# Shaping a nanobody against elongation factor Tu

Target, from Pseudomonadota elongation factor Tu: MENIIATVEISIDVPDPKVSGVRTGYSPHHKFARIDWLASGKHVYDDTDVHYPGETLKAKIKFASWEHMRDSVGVGDHFEILENDRLIGHGVVDAIL

Starting nanobody: QVQLQESGGGLVQAGGSLRLSCAASGRTFSLNAMGWFRQAPGKEREFVAAIILATGAAKYVDSVKGRFTISRDNSKNTVYLEMNSLKPEDTAVYYCGAPDSEEYSIGDEDFYAYWGQGTQVTVSS

The predicted pose of the binder on its target:
């Protein structure tokens, strides 16, 4: 069961855009302001298509360490989406499930 | 195999405009992006602009933001570079390029496998 619903943007306005795109199963890191470590989470989108830079998506996200972060995540919180040091995009929490 | 052909270069006064075209032919279904690079005399080739063909999202080098617009017409397998407010420092040979794989860096020419022959743009003061 996913932990949150978020609006995410796969950004073109980053140093190295993810031009190969993303699809359901994409499992990047997430950086929340109130959490001092990177949280791995799996994205589920509304379809099975590949989504490219320039798209804004509704995603359900399941975090591997949800038990350790749930008290630090709220609706309206913003986060970065990363692959190691590579900034991929941003998101905002729409709902806690 | 993909072939790229640029057109639209020429001589223009500073402050003027030009529109470059890059037509792709061959096995174009595999293309994910197309871009423009330029090389001024005595300089290395540099990234100018590129476009994600599926979404139309574009990335620009800072020196051309607000002056150049890249666009595409997927039905013609063509991308365009609309260049406005041209400056003498925009003088260069402009090359159209495309990566041949899904894994590339949009601003890094090392990932571009297909190239046109180039079209000269000369901006006089």
């Amino acid at each position: 069961m996913e932990n949150i619903i978020a609006t995410v943007e796969i950004s073109i306005d980053v140093p190295d855009p993810k031009v190969s795109g993303v699809r359901t199963g994409y499992s990047p890191h997430h950086k929340f302001a109130r959490i001092d470590w990177l949280a791995s989470g799996k994205h589920v989108y509304d379809d099975t298509d590949v989504h490219y830079p320039g798209e804004t998506l509704k995603a359900k996200i399941k975090f591997a360490s949800w038990e350790h972060m749930r008290d630090s995540v709220g609706v309206g919180d913003h986060f970065e989406i990363l692959e190691n040091d590579r900034l991929i995009g941003h998101g905002v929490v729409d709902a806690i499930l | 195999q993909v072939q790229l052909q640029e057109s639209g270069g020429g001589l223009v006064q500073a402050g003027g405009s030009l529109r470059l075209s890059c037509a792709a032919s061959g096995r174009t279904f595999s293309l994910n992006a197309m871009g423009w690079f330029r090389q001024a005399p005595g300089k290395e080739r540099e990234f100018v602009a590129a476009i994600i063909l599926a979404t139309g999202a574009a990335k620009y080098v800072d020196s051309v933001k607000g002056r150049f617009t890249i666009s595409r017409d997927n039905s013609k397998n063509t991308v365009y570079l609309e260049m406005n407010s041209l400056k003498p420092e925009d003088t260069a040979v402009y090359y159209c390029g495309a990566p041949d794989s899904e894994e590339y860096s949009i601003g890094d020419e090392d990932f571009y496998a297909y190239w046109g022959q180039g079209t000269q743009v000369t901006v006089s003061s």

The site is mostly loops. Target I12, P17, V19 and Y52 offer hydrophobic surface, while D16 and the backbones of V14 and P53 offer hydrogen bonds. The starting binder reaches them through its CDR2 and CDR3 loops. Numbering runs sequentially along each chain, without an antibody scheme.

All structures and binding effects here are computed predictions, not experimental findings. Each trial modifies the incumbent, the best design so far.

## Trial 1: L31E, E102S, Y104G

With L31E, E102S and Y104G in place, binding is expected to increase. In CDR3, glycine gives up the tyrosine's packing against target V19, while S102 pairs backbone to backbone with target S20. V19 loses binder I52 but gains F111 and a backbone hydrogen bond from N32. Removing the ring may let the loop settle closer, though no substitution is isolated. Binder position 31 has no steady contact either way. All three carry forward.

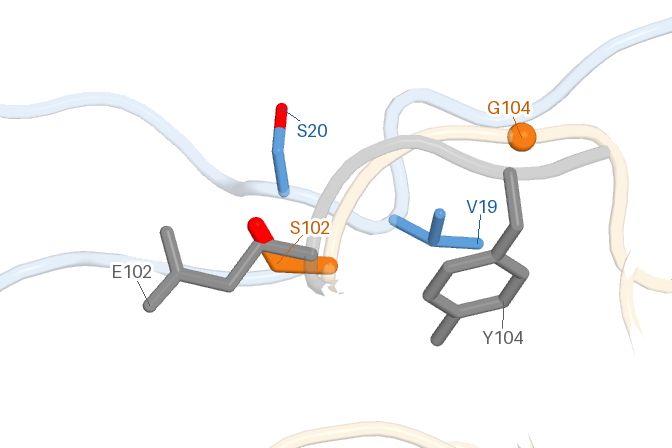
E102S and Y104G beside target V19 and S20, with old side chains gray, new ones orange and target residues blue. Each close-up shows one of several predicted models, with close polar atoms joined by dashes; the text goes by what most predictions agree on, which may be fewer bonds.

## Trial 2: K59N, S102R

With K59N and S102R, predicted binding comes out far weaker than the incumbent's. Asparagine, probably too short, loses the lysine's packing on target I12 and P17 and its hydrogen bond to the V14 backbone. Binder R102 lets go of target S20. A new salt bridge from binder E103 to target R86 does not compensate.

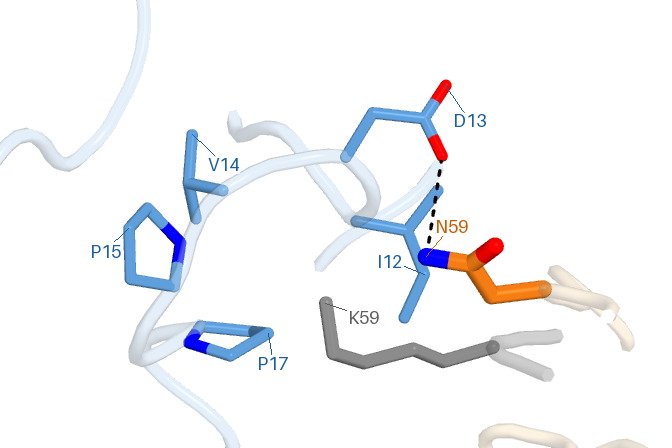
K59N near target I12, V14 and P17.

## Trial 3: N32Q, G104V

The N32Q and G104V pair seems to hurt modelled binding badly. In CDR1, glutamine keeps the amide but loses the hydrogen bond to target V19, suggesting that reach matters. Binder V104 only grazes target D16, adding bulk with little packing.

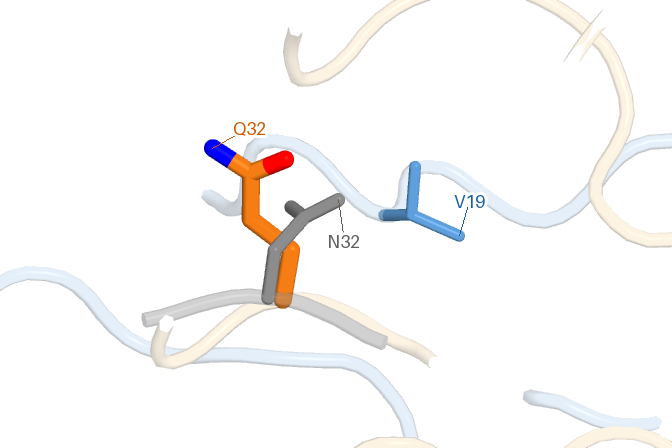
N32Q beside target V19.

## Trial 4: E31L, G104P

Once E31L and G104P are made, binding is expected to fall sharply. Binder P104 and I52 now rest on target V19, but N32 and F111 lose their hold on it. Position 31 still has no steady partner, making the rigid proline the likelier cause.

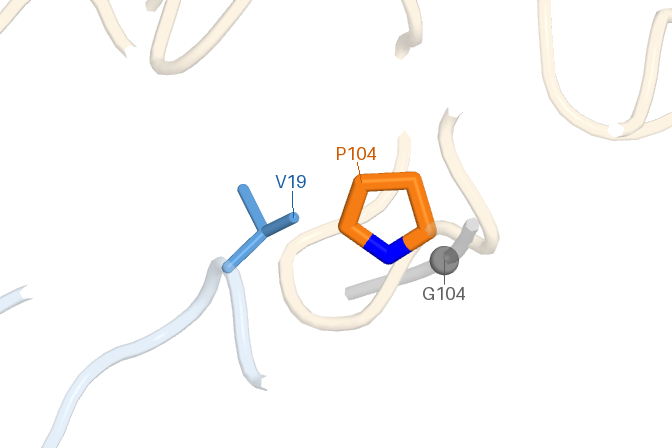
G104P beside target V19.

## Trial 5: I52R, S102A, G104T, I106Y

With I52R, S102A, G104T and I106Y, computed binding is far weaker. The variant cannot be placed reliably, so its contacts are unknown. In the incumbent, I52 lies against target I12 and P53, and I106 against target V19. A charge and a larger ring may fit those nonpolar spots poorly.

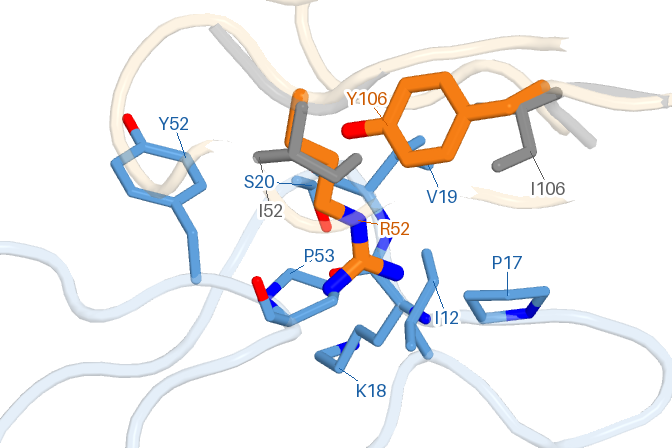
I52R and I106Y laid onto the incumbent's pose, near target I12, V19 and P53.

## Trial 6: I52F, E103Y

The I52F and E103Y substitutions are predicted to hurt greatly. Yet phenylalanine keeps the packing on target I12 and P53 and adds P17 and V19, while tyrosine leans on target S20, which glutamate only brushed. These contacts do not explain the loss.

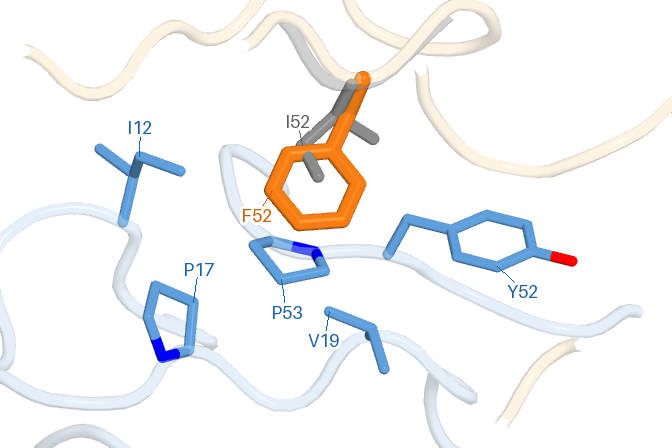
I52F among target I12, P17, V19 and P53.

## Trial 7: T55P, A57I

After T55P and A57I, binding is expected to drop steeply, and no dependable pose emerges. The incumbent's T55 sits against target Y52 and E55 and hydrogen-bonds to the P53 backbone. Proline cannot donate such a bond, and isoleucine may crowd target I12 where alanine fits.

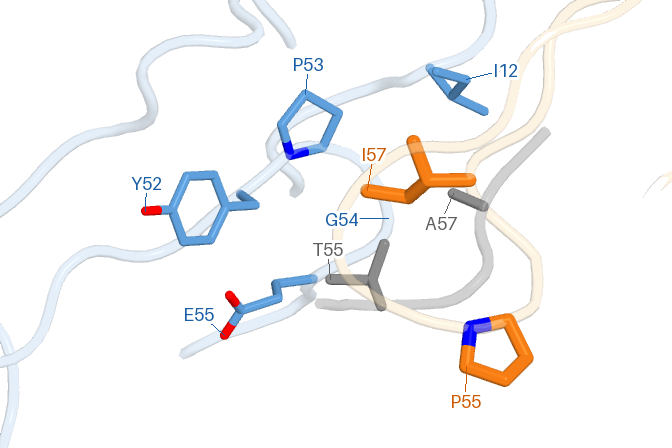
T55P and A57I laid onto the incumbent's pose, near target I12, Y52, P53 and E55.

## Trial 8: N32D, T55S

With N32D and T55S, predicted binding comes out far weaker, and the arrangement is uncertain. Both look conservative, but aspartate lacks the amide that can donate a hydrogen bond to target V19's backbone. Serine lacks threonine's methyl, which may support packing on target Y52 and E55.

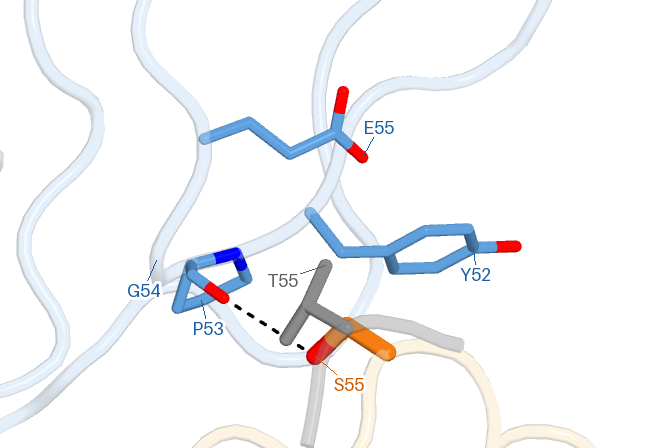
T55S near target Y52, P53 and E55.

## Trial 9: D100S, E103L, G104Y

Together, D100S, E103L and G104Y seem to hurt computed binding. Binder L103 loses a light touch on target S20, and position 100 stays out of contact. The restored tyrosine does not regain target V19, which picks up binder I52. The added hydrophobic bulk apparently finds no partner.

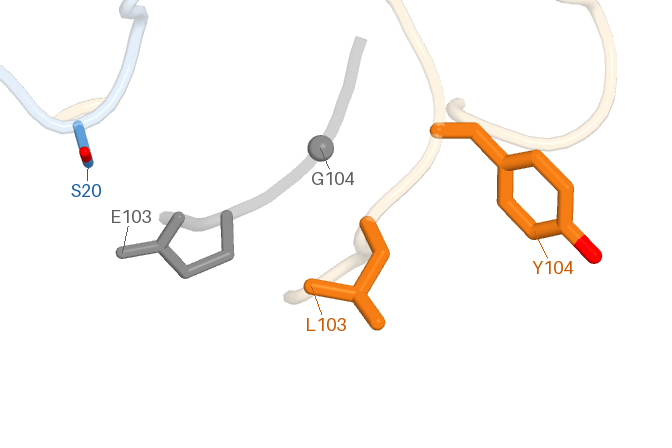
G104Y and E103L with target S20.

## Trial 10: N32S, A58F, G104R, F111R

Given N32S, A58F, G104R and F111R, binding is expected to decrease greatly. There is no trustworthy pose to inspect. Two partners of target V19, binder N32 and F111, are replaced at once, and large side chains at 58 and 104 may crowd places where small ones just skim the target.

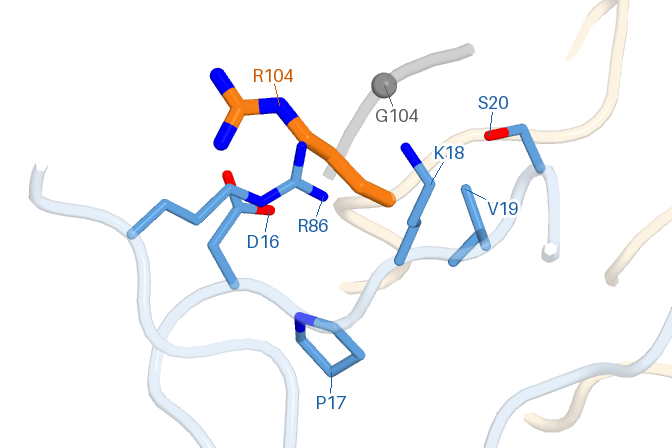
G104R laid onto the incumbent's pose, near target D16, P17, V19 and R86.

## Trial 11: A58T, S101T, S102E

With A58T, S101T and S102E, modelled binding is far weaker. Binder position 58 still grazes target I12, 101 still lacks a partner, and 102 keeps its backbone bond and packing with target S20. The contacts leave this result unexplained.

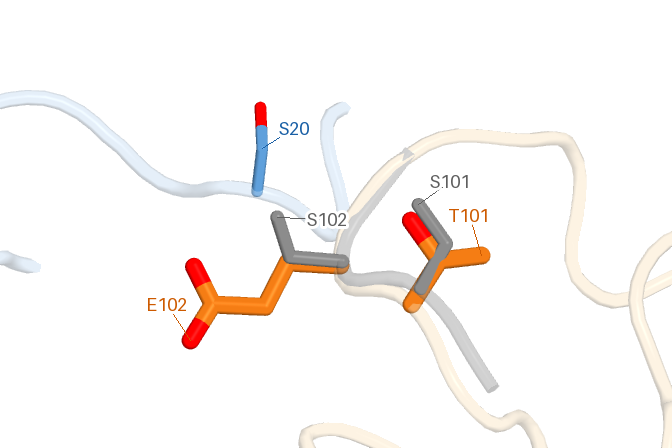
S102E and S101T with target S20.

## Trial 12: S105K, G107T

The S105K and G107T pair is predicted to help. In CDR3, lysine trades serine's hydrogen bond to target D16 for packing against it, and threonine adds a light touch on target P15. A positive charge may suit the acidic D16, although no salt bridge appears. Both join the incumbent.

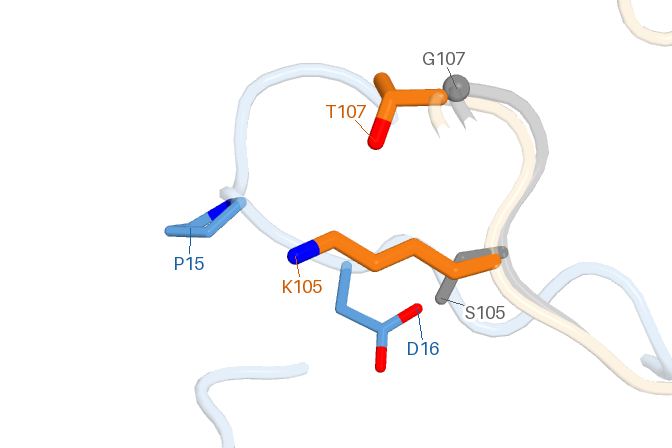
S105K and G107T beside target P15 and D16.

## Trial 13: I52K, A57T, A58W, F111A

Once I52K, A57T, A58W and F111A are added, binding is expected to fall far below the new incumbent's. The pose is unresolved. Charge, polarity and bulk arrive at three CDR2 positions facing hydrophobic target I12, and the ring against target V19 disappears. Any of these could contribute.

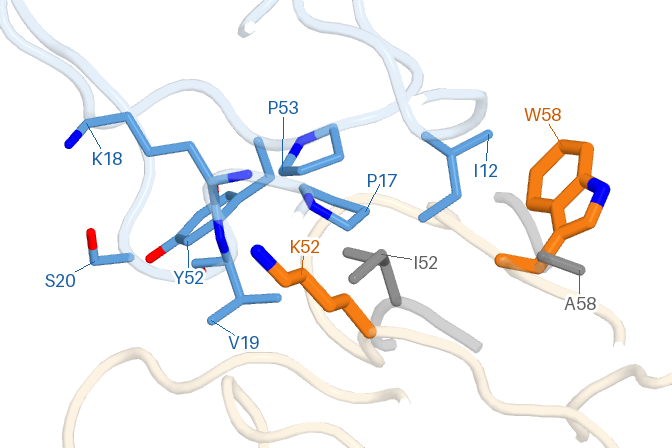
A58W and I52K laid onto the incumbent's pose, near target I12, V19 and P53.

## Trial 14: N32Y, K59L, E103L

With N32Y, K59L and E103L, predicted binding comes out weaker. Binder L59 preserves the packing on target I12 and P17 but cannot hydrogen-bond to V14. Binder Y32 loses the bond to target V19 and the packing on Y52. Binder L103 falls out of contact, and S102 trades its bond to target S20 for packing. Nonpolar contact seems a poor replacement for these backbone bonds.

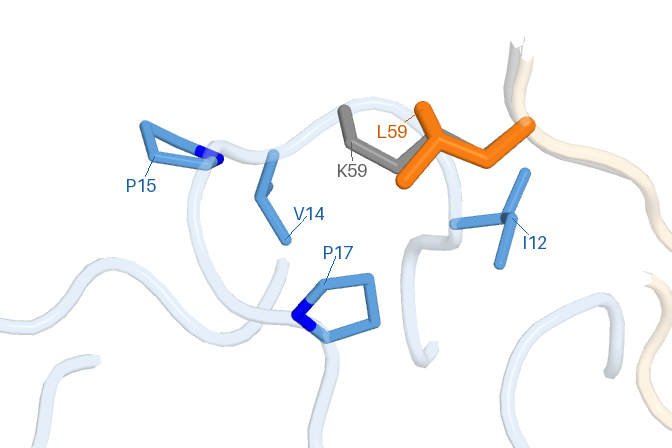
K59L near target I12, V14 and P17.

## Trial 15: A57R, E103Q, F111P

The A57R, E103Q and F111P combination seems to hurt modelled binding severely, leaving no clear placement. Arginine may be too large for alanine's spot against target I12. Proline removes the ring on target V19 and could distort CDR3, while glutamine removes a charge near target S20.

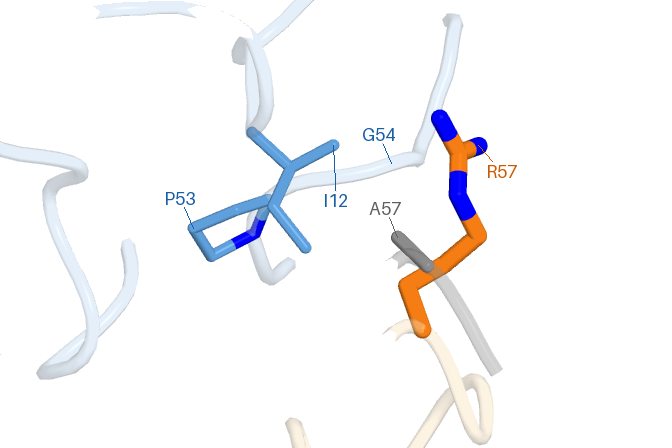
A57R near target I12, P53 and G54.

## Trial 16: F29S, I52V, S102E, D108S

With F29S, I52V, S102E and D108S in place, binding is expected to increase. The smaller valine keeps target P53 and exchanges target I12 for Y52. Binder E102 retains the backbone bond to target S20, while F111 leaves target V19. Binder positions 29 and 108 have no steady contact before or after. S102E also appears in trial 11, with the opposite outcome, so the accompanying changes probably matter. All four are kept.

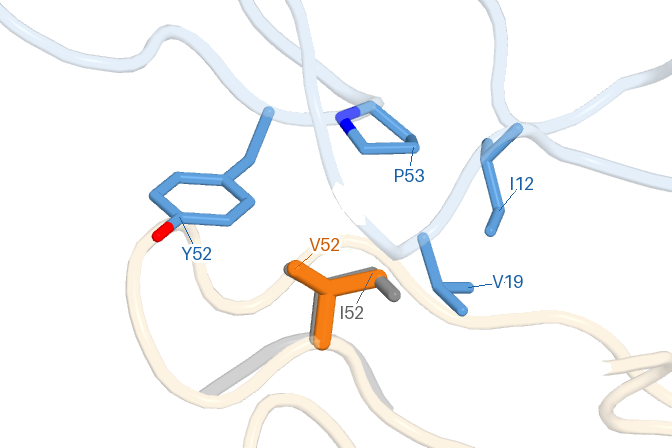
I52V among target I12, V19, Y52 and P53.

## What this target wants

The best design combines trials 1, 12 and 16. It is predicted to bind far better than the start, with a confidently modelled interface.

Final nanobody: QVQLQESGGGLVQAGGSLRLSCAASGRTSSENAMGWFRQAPGKEREFVAAIVLATGAAKYVDSVKGRFTISRDNSKNTVYLEMNSLKPEDTAVYYCGAPDSEEGKITSEDFYAYWGQGTQVTVSS

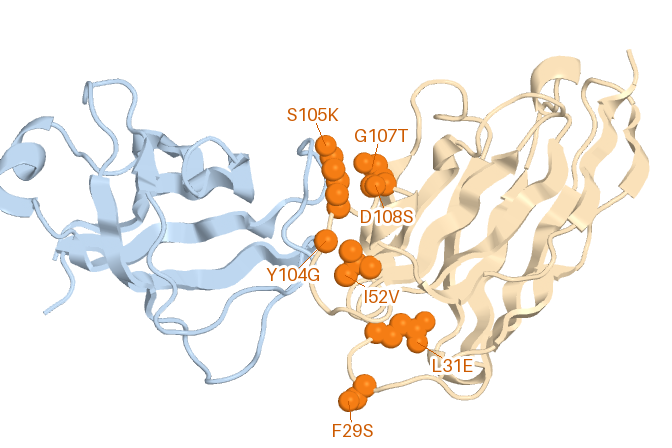
The final complex, with the target pale blue, the binder pale orange and side chains that differ from the start as orange spheres.

The predictions favor hydrogen bonds to the target's exposed backbone, surrounded by compact packing. Every trial combines substitutions, so preferences at single positions remain inferences.

The favored polar anchors are binder N32, whose short amide reaches target V19; T55, whose hydroxyl suits target P53; and K59, long enough to lie across target I12 and P17 and bond to V14. Binder position 102 holds target S20 through its backbone, as either serine or glutamate. In the final model, binder E103 hydrogen-bonds to target V19 and S20 and forms a salt bridge with R86.

For packing, the predictions favor modest nonpolar side chains: binder V52 and A54 against target Y52, A57 against target I12, and I106 against target P17 and V19. They also favor glycine at binder position 104 and lysine at 105, beside target D16.

They disfavor charge or bulk at binder positions 52 and 57, larger residues at 58 and 104, and even conservative replacements of N32, T55 or K59. Extra contact alone is no reason to expect stronger binding.